# Shaping a nanobody against a flavin reductase family protein

The starting design is a 117-residue nanobody that sits against a flavin reductase family protein from Bacteroidaceae. Every structure and binding outcome described here is computed, not measured.

Target sequence: MTKGNLNNLDKSFVQNLSNNWALVTSGASDNYNMMTVNWGGIGFLWNKPVLFIFIRPERYTFEFIEKYDYFSLSFLKDDFSNVHEVCGMQSGRYINKIKETNLNPIITKNGCMLFEESILSVECKKIYSHQMSQMNYENHEFHSMIKDKGSDHKMYIAEIIDIWVND

Starting nanobody: QVQLQESGGGLVEAGGSLRLSCLGSGLIDSIRFTGWFRQAPGKEREFVASISKSGSYTNYADSVKGRFTISRDNAKNTVYLQMSSLKPEDTAVYYCAGLLPDQWLVWGQGTQVTVSS

Here is the predicted structure of the unmutated complex.
């Protein structure tokens, strides 16, 4: 992977996230975990480019993202159904996701984990987090959607440190 | 607004066969993967098998590979788990699950499979 820039986060970001999904990866080189996500965003806060991610507290990756300062968001080159099945439906508590996915890790100078199979990875450092709550929904429709699904997501806002690309 | 309902569980002798069904209703087109999990008494729920929406991708736990087959009939909104060469250690409550876009798994209520020795 080579170093990119903010122009790689273009108008297709939201559609790519919602349609193709992505991986959130957190941890150290000897102990990391990942999960499939399709919620997220990009913005500008605190005079910095930022990434938004949303992680449910019951997911194994939540333990990693709470502990480590850095995480990555990675978009894979192709469909990668095996990766998104394993990382979306299964838990790293019970399986070795690294073995089951056969992804090839790359480690940044900040210790952030990326994958060679990615077309685009965003290296992030956490700034702010907040647990989403039923009492804060302004629309009853969305309030009703959360009621029967367990814990709502914890939102993380992170500074975009580097962008990594493959051709 | 997605609902999954399992059926086909029961008592079966070791070496026997059983087919589980998972009927989906509601906004089932949003499910990218459907799978089966099982939970034996006092144990954590464990992955058994999964299938993509198109049916082109399947995955199996090592413990069931070669004995269980997952399939789907999209015209009937149903995912099947064909279980063969059943062993007493396959005894569990079997749950159907669907992966929704919101990082949520929707779960069925479960169906009991008991394999007698």
């Amino acid at each position: 992977m080579t170093k990119g820039n903010l122009n790689n986060l273009d108008k297709s970001f939201v559609q790519n996230l919602s349609n193709n999904w992505a991986l959130v990866t957190s941890g150290a080189s000897d102990n990391y975990n990942m999960m499939t996500v399709n919620w997220g965003g990009i913005g500008f806060l605190w005079n910095k480019p930022v990434l938004f991610i949303f992680i449910r507290p019951e997911r194994y990756t939540f333990e990693f993202i709470e502990k480590y300062d850095y995480f990555s968001l990675s978009f894979l080159k192709d469909d990668f159904s095996n990766v998104h099945e394993v990382c979306g439906m299964q838990s790293g508590r019970y399986i070795n996701k690294i073995k089951e996915t056969n992804l090839n890790p790359i480690i940044t100078k900040n210790g952030c984990m990326l994958f060679e199979e990615s077309i685009l990875s965003v290296e992030c450092k956490k700034i702010y987090s907040h647990q989403m709550s039923q009492m804060n929904y302004e629309n009853h429709e969305f309030h009703s959607m959360i009621k029967d699904k367990g814990s709502d997501h914890k939102m993380y806002i992170a500074e975009i440190i580097d962008i990594w690309v493959n051709d | 607004q997605v609902q999954l309902q399992e059926s086909g569980g029961g008592l079966v002798e070791a070496g026997g066969s059983l087919r589980l069904s998972c009927l989906g209703s509601g906004l089932i087109d949003s499910i990218r993967f459907t799978g089966w999990f099982r939970q034996a008494p006092g144990k954590e729920r464990e992955f058994v098998a999964s299938i993509s929406k198109s049916g082109s991708y399947t995955n199996y736990a090592d413990s069931v590979k070669g004995r269980f087959t997952i399939s789907r009939d999209n015209a009937k909104n149903t995912v099947y788990l064909q279980m063969s060469s059943l062993k007493p250690e396959d005894t569990a409550v079997y749950y159907c699950a669907g992966l929704l876009p919101d990082q949520w798994l929707v779960w069925g209520q479960g169906t009991q499979v008991t394999v007698s020795s």

Residues are numbered sequentially along each chain, not by an antibody convention.

The binder's F33 in CDR1 and S50, Y57 and N59 in CDR2 gather around the target's helical E85. Framework F37, E44 and F47 meet the target's M89, Y94 and Q90, respectively. CDR3 runs from the target's W21 and M89 past N38 and W39 toward R56 and K149.

Each mutant is built from, and compared with, the baseline: the best design so far.

## 1. P101W/W104R

P101W/W104R is predicted to impair binding, so the baseline stays. Binder W101 keeps proline's contact with the target's W21 and its backbone hydrogen bond to N38. Binder W104 lies against the target's R56, I146, K149 and H153, whereas R104 keeps only R56 and K149, both positively charged like itself. Repulsion is a plausible cost, though the tryptophan at 101 may contribute.

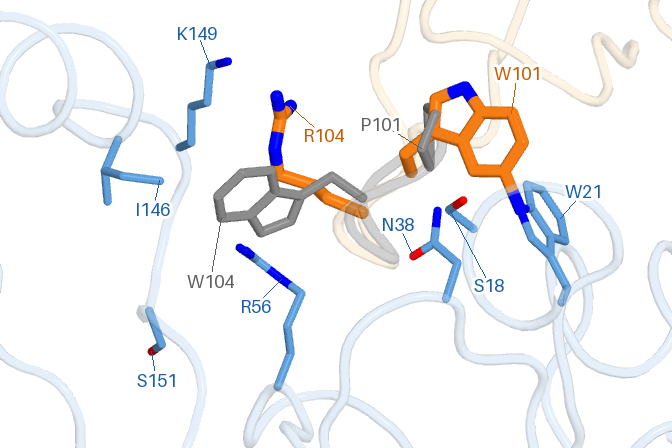
P101W/W104R near the target's W21, N38, R56 and K149, with old side chains gray, new ones orange and target residues blue. Only one of the repeated predictions is pictured each time, with dashes for its possible hydrogen bonds; some don't hold up in repeat predictions, and the text doesn't count them.

## 2. P101G/D102N

This pair is predicted to improve binding and becomes the baseline. Binder G101 gives up most of proline's contact with the target's W21 and N38. Binder N102 stays against the target's W39 and bonds through its backbone to N38, while aspartate's bonds to W39 and H153 disappear. The contacts do not explain the gain, though glycine's flexibility may help the loop settle.

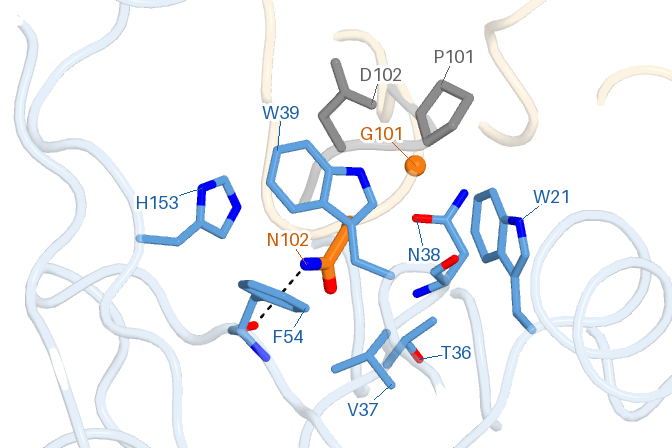
P101G/D102N beside the target's W21, N38, W39 and H153.

## 3. Q103D/W104N

Q103D/W104N is expected to help, and both replacements carry forward. Binder D103 trades glutamine's hydrogen bonds to the target's F54 and R56 for a salt bridge with R59, still touching R56. Binder N104 exchanges tryptophan's broad contact for a hydrogen bond to the target's K149. The binder's L100 and N102 also gain bonds to the target's N38 and W39, respectively. An acid and a small amide plausibly suit this basic patch.

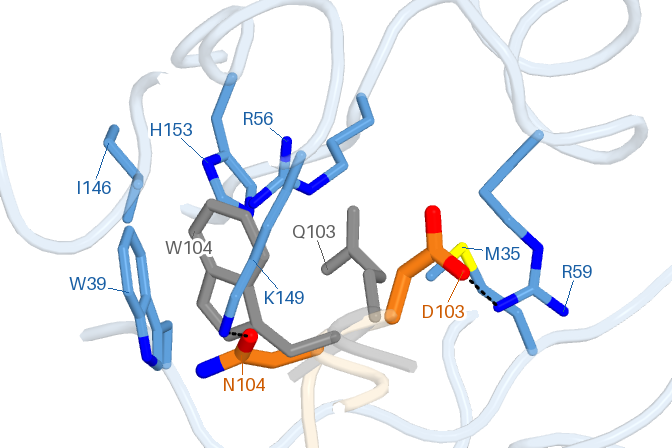
Q103D/W104N among the target's R56, R59, K149 and H153.

## 4. G35A/N102H

G35A/N102H is predicted to diminish binding and is set aside. Binder A35 meets the target's M89, which glycine only grazes. Binder H102 touches more target residues than asparagine, but loses the bond to H153 and one to the N38 backbone; binder L100 also loses its bond to N38. Added contact may not repay lost hydrogen bonds.

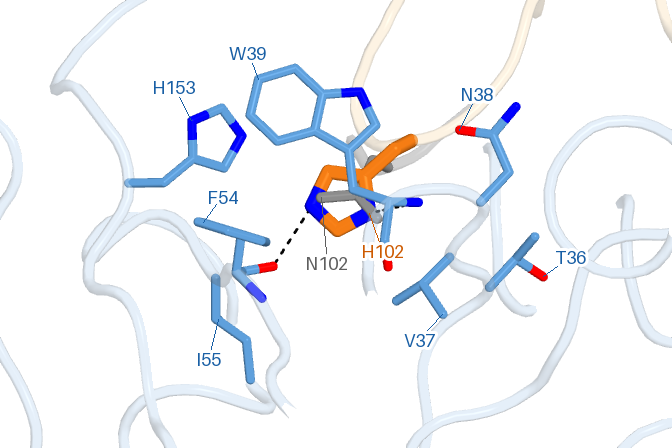
N102H beside the target's V37, N38, W39 and F54.

## 5. L99I/N102Q

Predicted to boost binding, L99I/N102Q becomes the baseline. Binder I99 covers the target's W21, G88 and M89, as leucine does. Binder Q102 preserves asparagine's hydrogen bonds to the target backbone at N38, W39 and F54 and extends its packing to M35 and N38. Its own bond to the target's H153 goes, but binder D103 gains one. The longer amide may fill the site better, although neither replacement is tested alone.

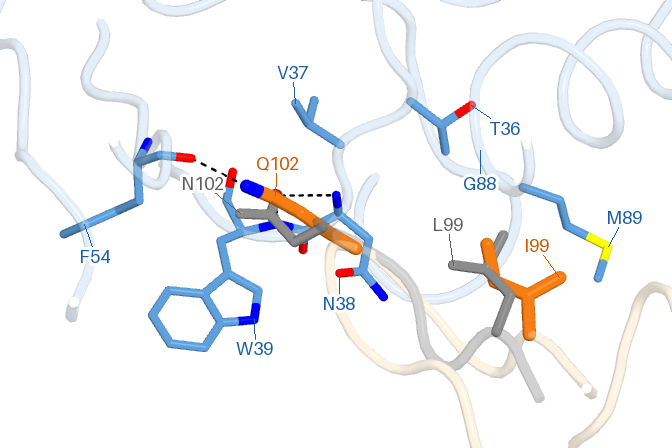
L99I/N102Q with the target's N38, W39, F54, G88 and M89.

## 6. I99A/L100E

This mutant is predicted to be severely damaging and is dropped. Unlike isoleucine, binder A99 misses the target's W21 and G88, keeping only M89. Binder E100, replacing a scarcely engaged leucine, gains a salt bridge with the target's K147 and a backbone bond to N38. These apparently cannot offset the lost hydrophobic cover and weakened framework contacts.

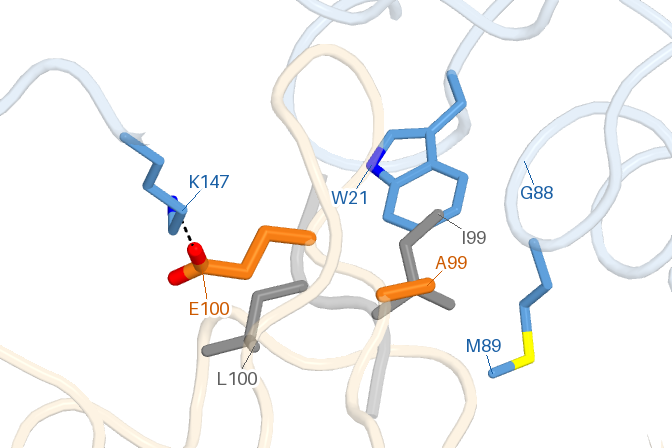
I99A/L100E near the target's W21, G88, M89 and K147.

## 7. F33N/L100P

F33N/L100P is expected to hurt badly, leaving the baseline unchanged. The mutant cannot be placed reliably, so its contacts are unknown. Binder F33 normally rests against the target's N82, H84 and E85, while binder L100 only brushes W21 and N38. Losing the ring or constraining CDR3 with proline could each be responsible.

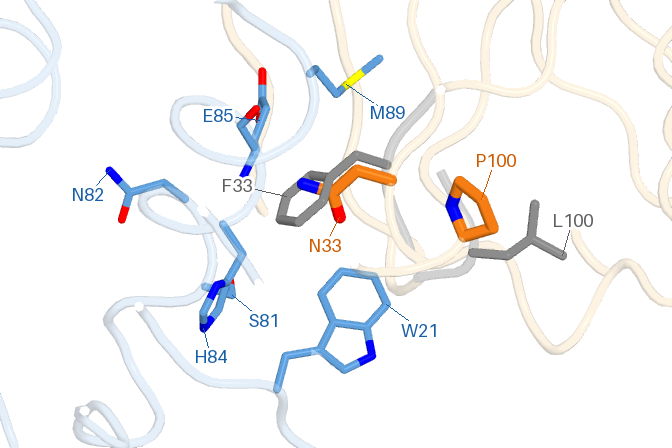
F33N/L100P in the region of the target's W21, N82, H84 and E85.

## 8. F33M/T34V

F33M/T34V is predicted to impair binding greatly and is not kept. Binder M33 holds the target's E85 but exchanges N82 and H84 for S81. Binder V34, like threonine, hardly reaches the target's M89. The binder's S50 and E44 lose their hydrogen bonds to the target's E85 and Y94. A flexible chain may seat the helix less well than a flat ring.

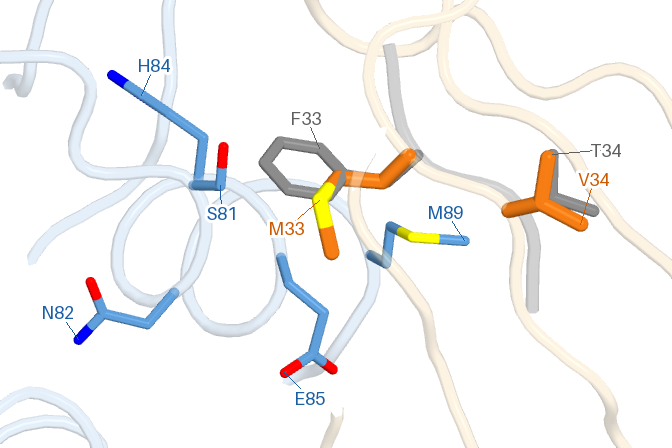
F33M/T34V along the target's S81, N82, H84, E85 and M89.

## 9. S50D/G101T

This pair is predicted to diminish binding sharply; the baseline stands. No trustworthy arrangement emerges. Binder S50 hydrogen-bonds to the target's E85, so aspartate would probably bring two negative charges together. Threonine at binder position 101 could also crowd the target's W21 and N38, which glycine just skims.

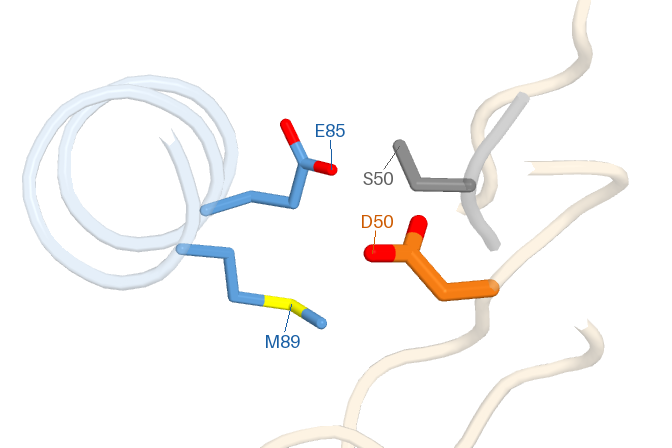
S50D with the target's E85 and M89.

## 10. F33I/Y57L

F33I/Y57L is predicted to be highly damaging and is discarded. Of phenylalanine's target partners, binder I33 retains only H84. Binder L57 shifts to the target's D79 and S81, abandoning tyrosine's contact with N82 and hydrogen bond to E85. Framework contacts with the target's Q90 and Y94 also vanish. Hydrophobicity alone seems a poor substitute for these rings.

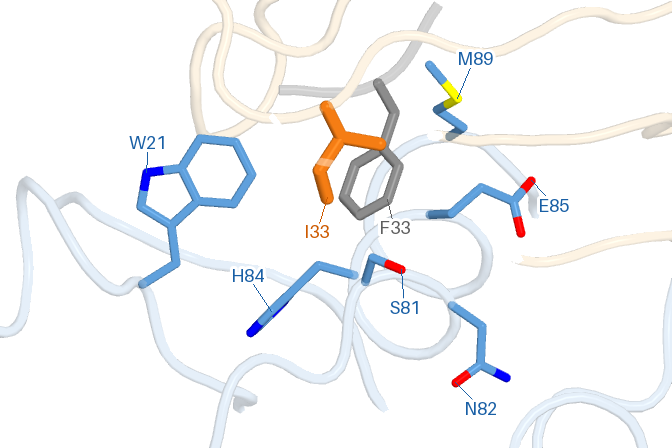
F33I beside the target's N82, H84 and E85.

## 11. S52E/Y57F

S52E/Y57F is expected to hurt considerably and is not adopted. Binder E52 gains a hydrogen bond to the target's S81, where serine only grazes N82. Binder F57 still touches the target's N82 but, lacking a hydroxyl, loses the bond to E85. That loss may matter, as may adding an acid near this target glutamate.

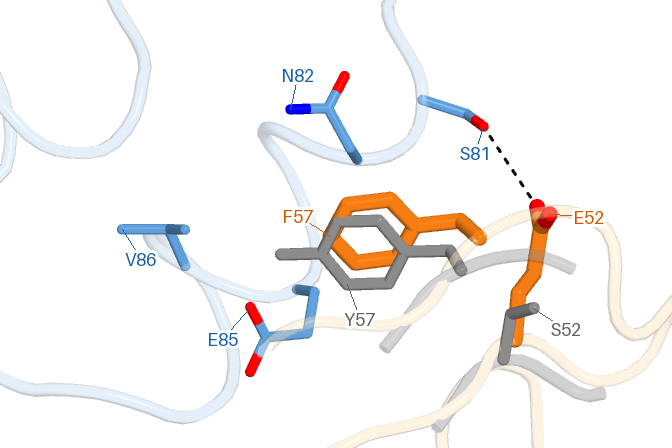
S52E/Y57F facing the target's S81, N82 and E85.

## 12. Y57M/D103Q

This mutant is predicted to impair binding severely, so the baseline holds. Binder M57 keeps the target's N82 but loses E85. Binder Q103 hydrogen-bonds to the target's R56, replacing aspartate's salt bridge with R59 and bond to H153. Polar anchors weaken in separate patches, and either could explain the decline.

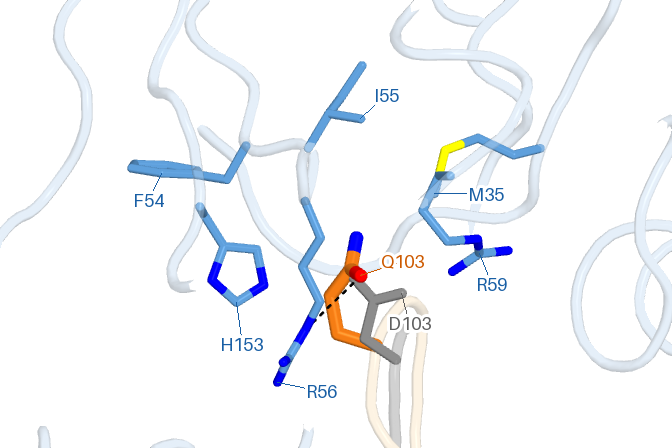
D103Q near the target's R56, R59 and H153.

## 13. G101A/D103E

Both replacements are chemically modest, yet G101A/D103E is predicted to diminish binding greatly and is rejected. Binder A101 presses against the target's W21 and N38 more than glycine does, and binder Q102 loses its packing against N38. Binder E103 moves the salt bridge from the target's R59 to R56 and loses the H153 bond. Preserving charge is not enough here, suggesting that the loop needs a precise fit.

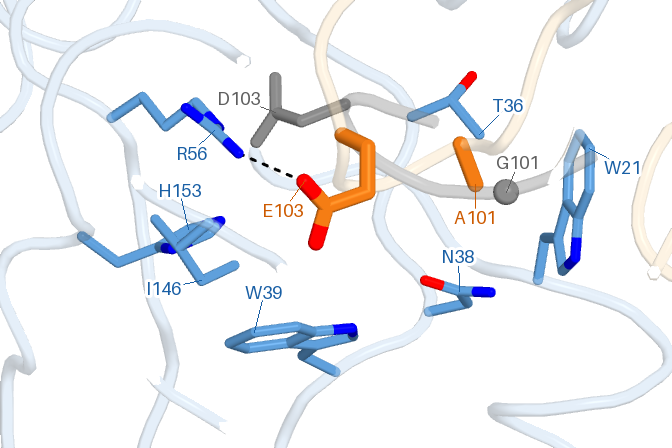
G101A/D103E with the target's W21, N38, R56 and H153.

## 14. L100R/D103G

L100R/D103G is predicted to be very damaging and is not retained. Binder R100 adds a backbone bond to the target's N38 that leucine lacks. Binder G103 makes backbone bonds to the target's T36 and R59 but forfeits aspartate's salt bridge and H153 bond. Removing an acid while adding a base probably suits this positive region poorly.

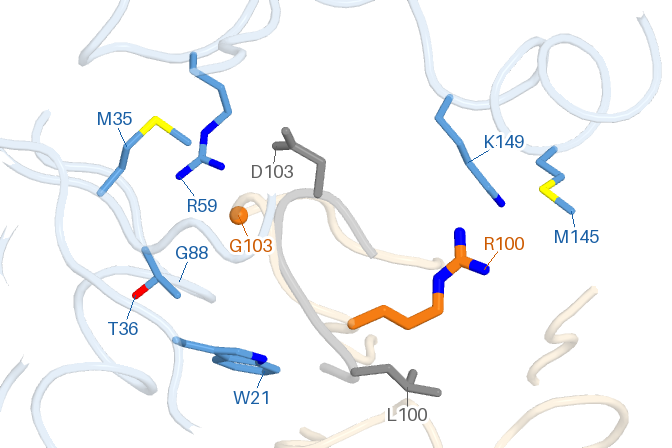
L100R/D103G near the target's W21, T36, R59 and K149.

## 15. F33Q/L100F

F33Q/L100F is expected to hurt substantially, and the baseline remains. Its placement is too uncertain to assign contacts. Glutamine removes the binder's ring from the target's N82, H84 and E85, while phenylalanine adds bulk at the lightly engaged binder position 100. Every replacement of F33 accompanies a large predicted loss, though always alongside a second change.

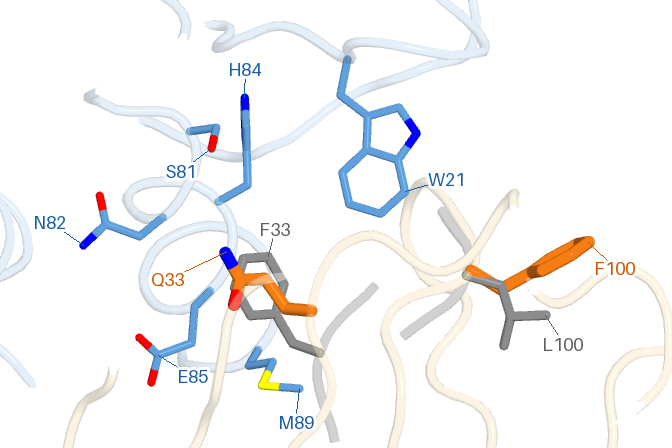
F33Q/L100F in the region of the target's W21, N82, H84 and E85.

## What this target wants

The best design is mutant 5, carrying L99I/P101G/D102Q/Q103D/W104N relative to the start. It is predicted to improve binding greatly over the starting nanobody, with a confidently modelled interface.

Final nanobody: QVQLQESGGGLVEAGGSLRLSCLGSGLIDSIRFTGWFRQAPGKEREFVASISKSGSYTNYADSVKGRFTISRDNAKNTVYLQMSSLKPEDTAVYYCAGILGQDNLVWGQGTQVTVSS

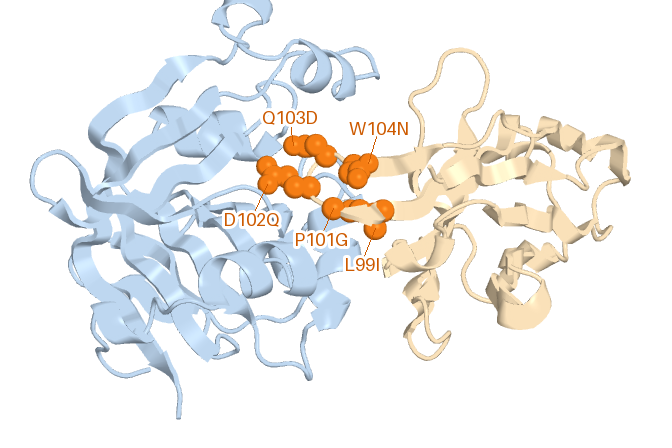
The whole final complex, with the target pale blue, the binder pale orange and side chains that differ from the start as orange spheres.

In CDR3, the predictions favor a sizeable aliphatic residue at binder position 99 over the target's W21, G88 and M89, and glycine at 101. They favor glutamine at 102 to bond with the target backbone at N38, W39 and F54, aspartate at 103 for the target's R59 and H153, and a small neutral amide at 104.

Elsewhere, they favor keeping the binder's aromatic F33 against the target helix and its hydrogen-bond donors S50, Y57 and N59 around the target's E85. The binder's F37 and L105 against target M89, and E44 against target Y94, complete the support.

The predictions disfavor acids near the target's E85, positive charge near its R56 and K149, and shrinking binder position 99 or enlarging 101. Because all replacements come in pairs, these single-position preferences remain inferences.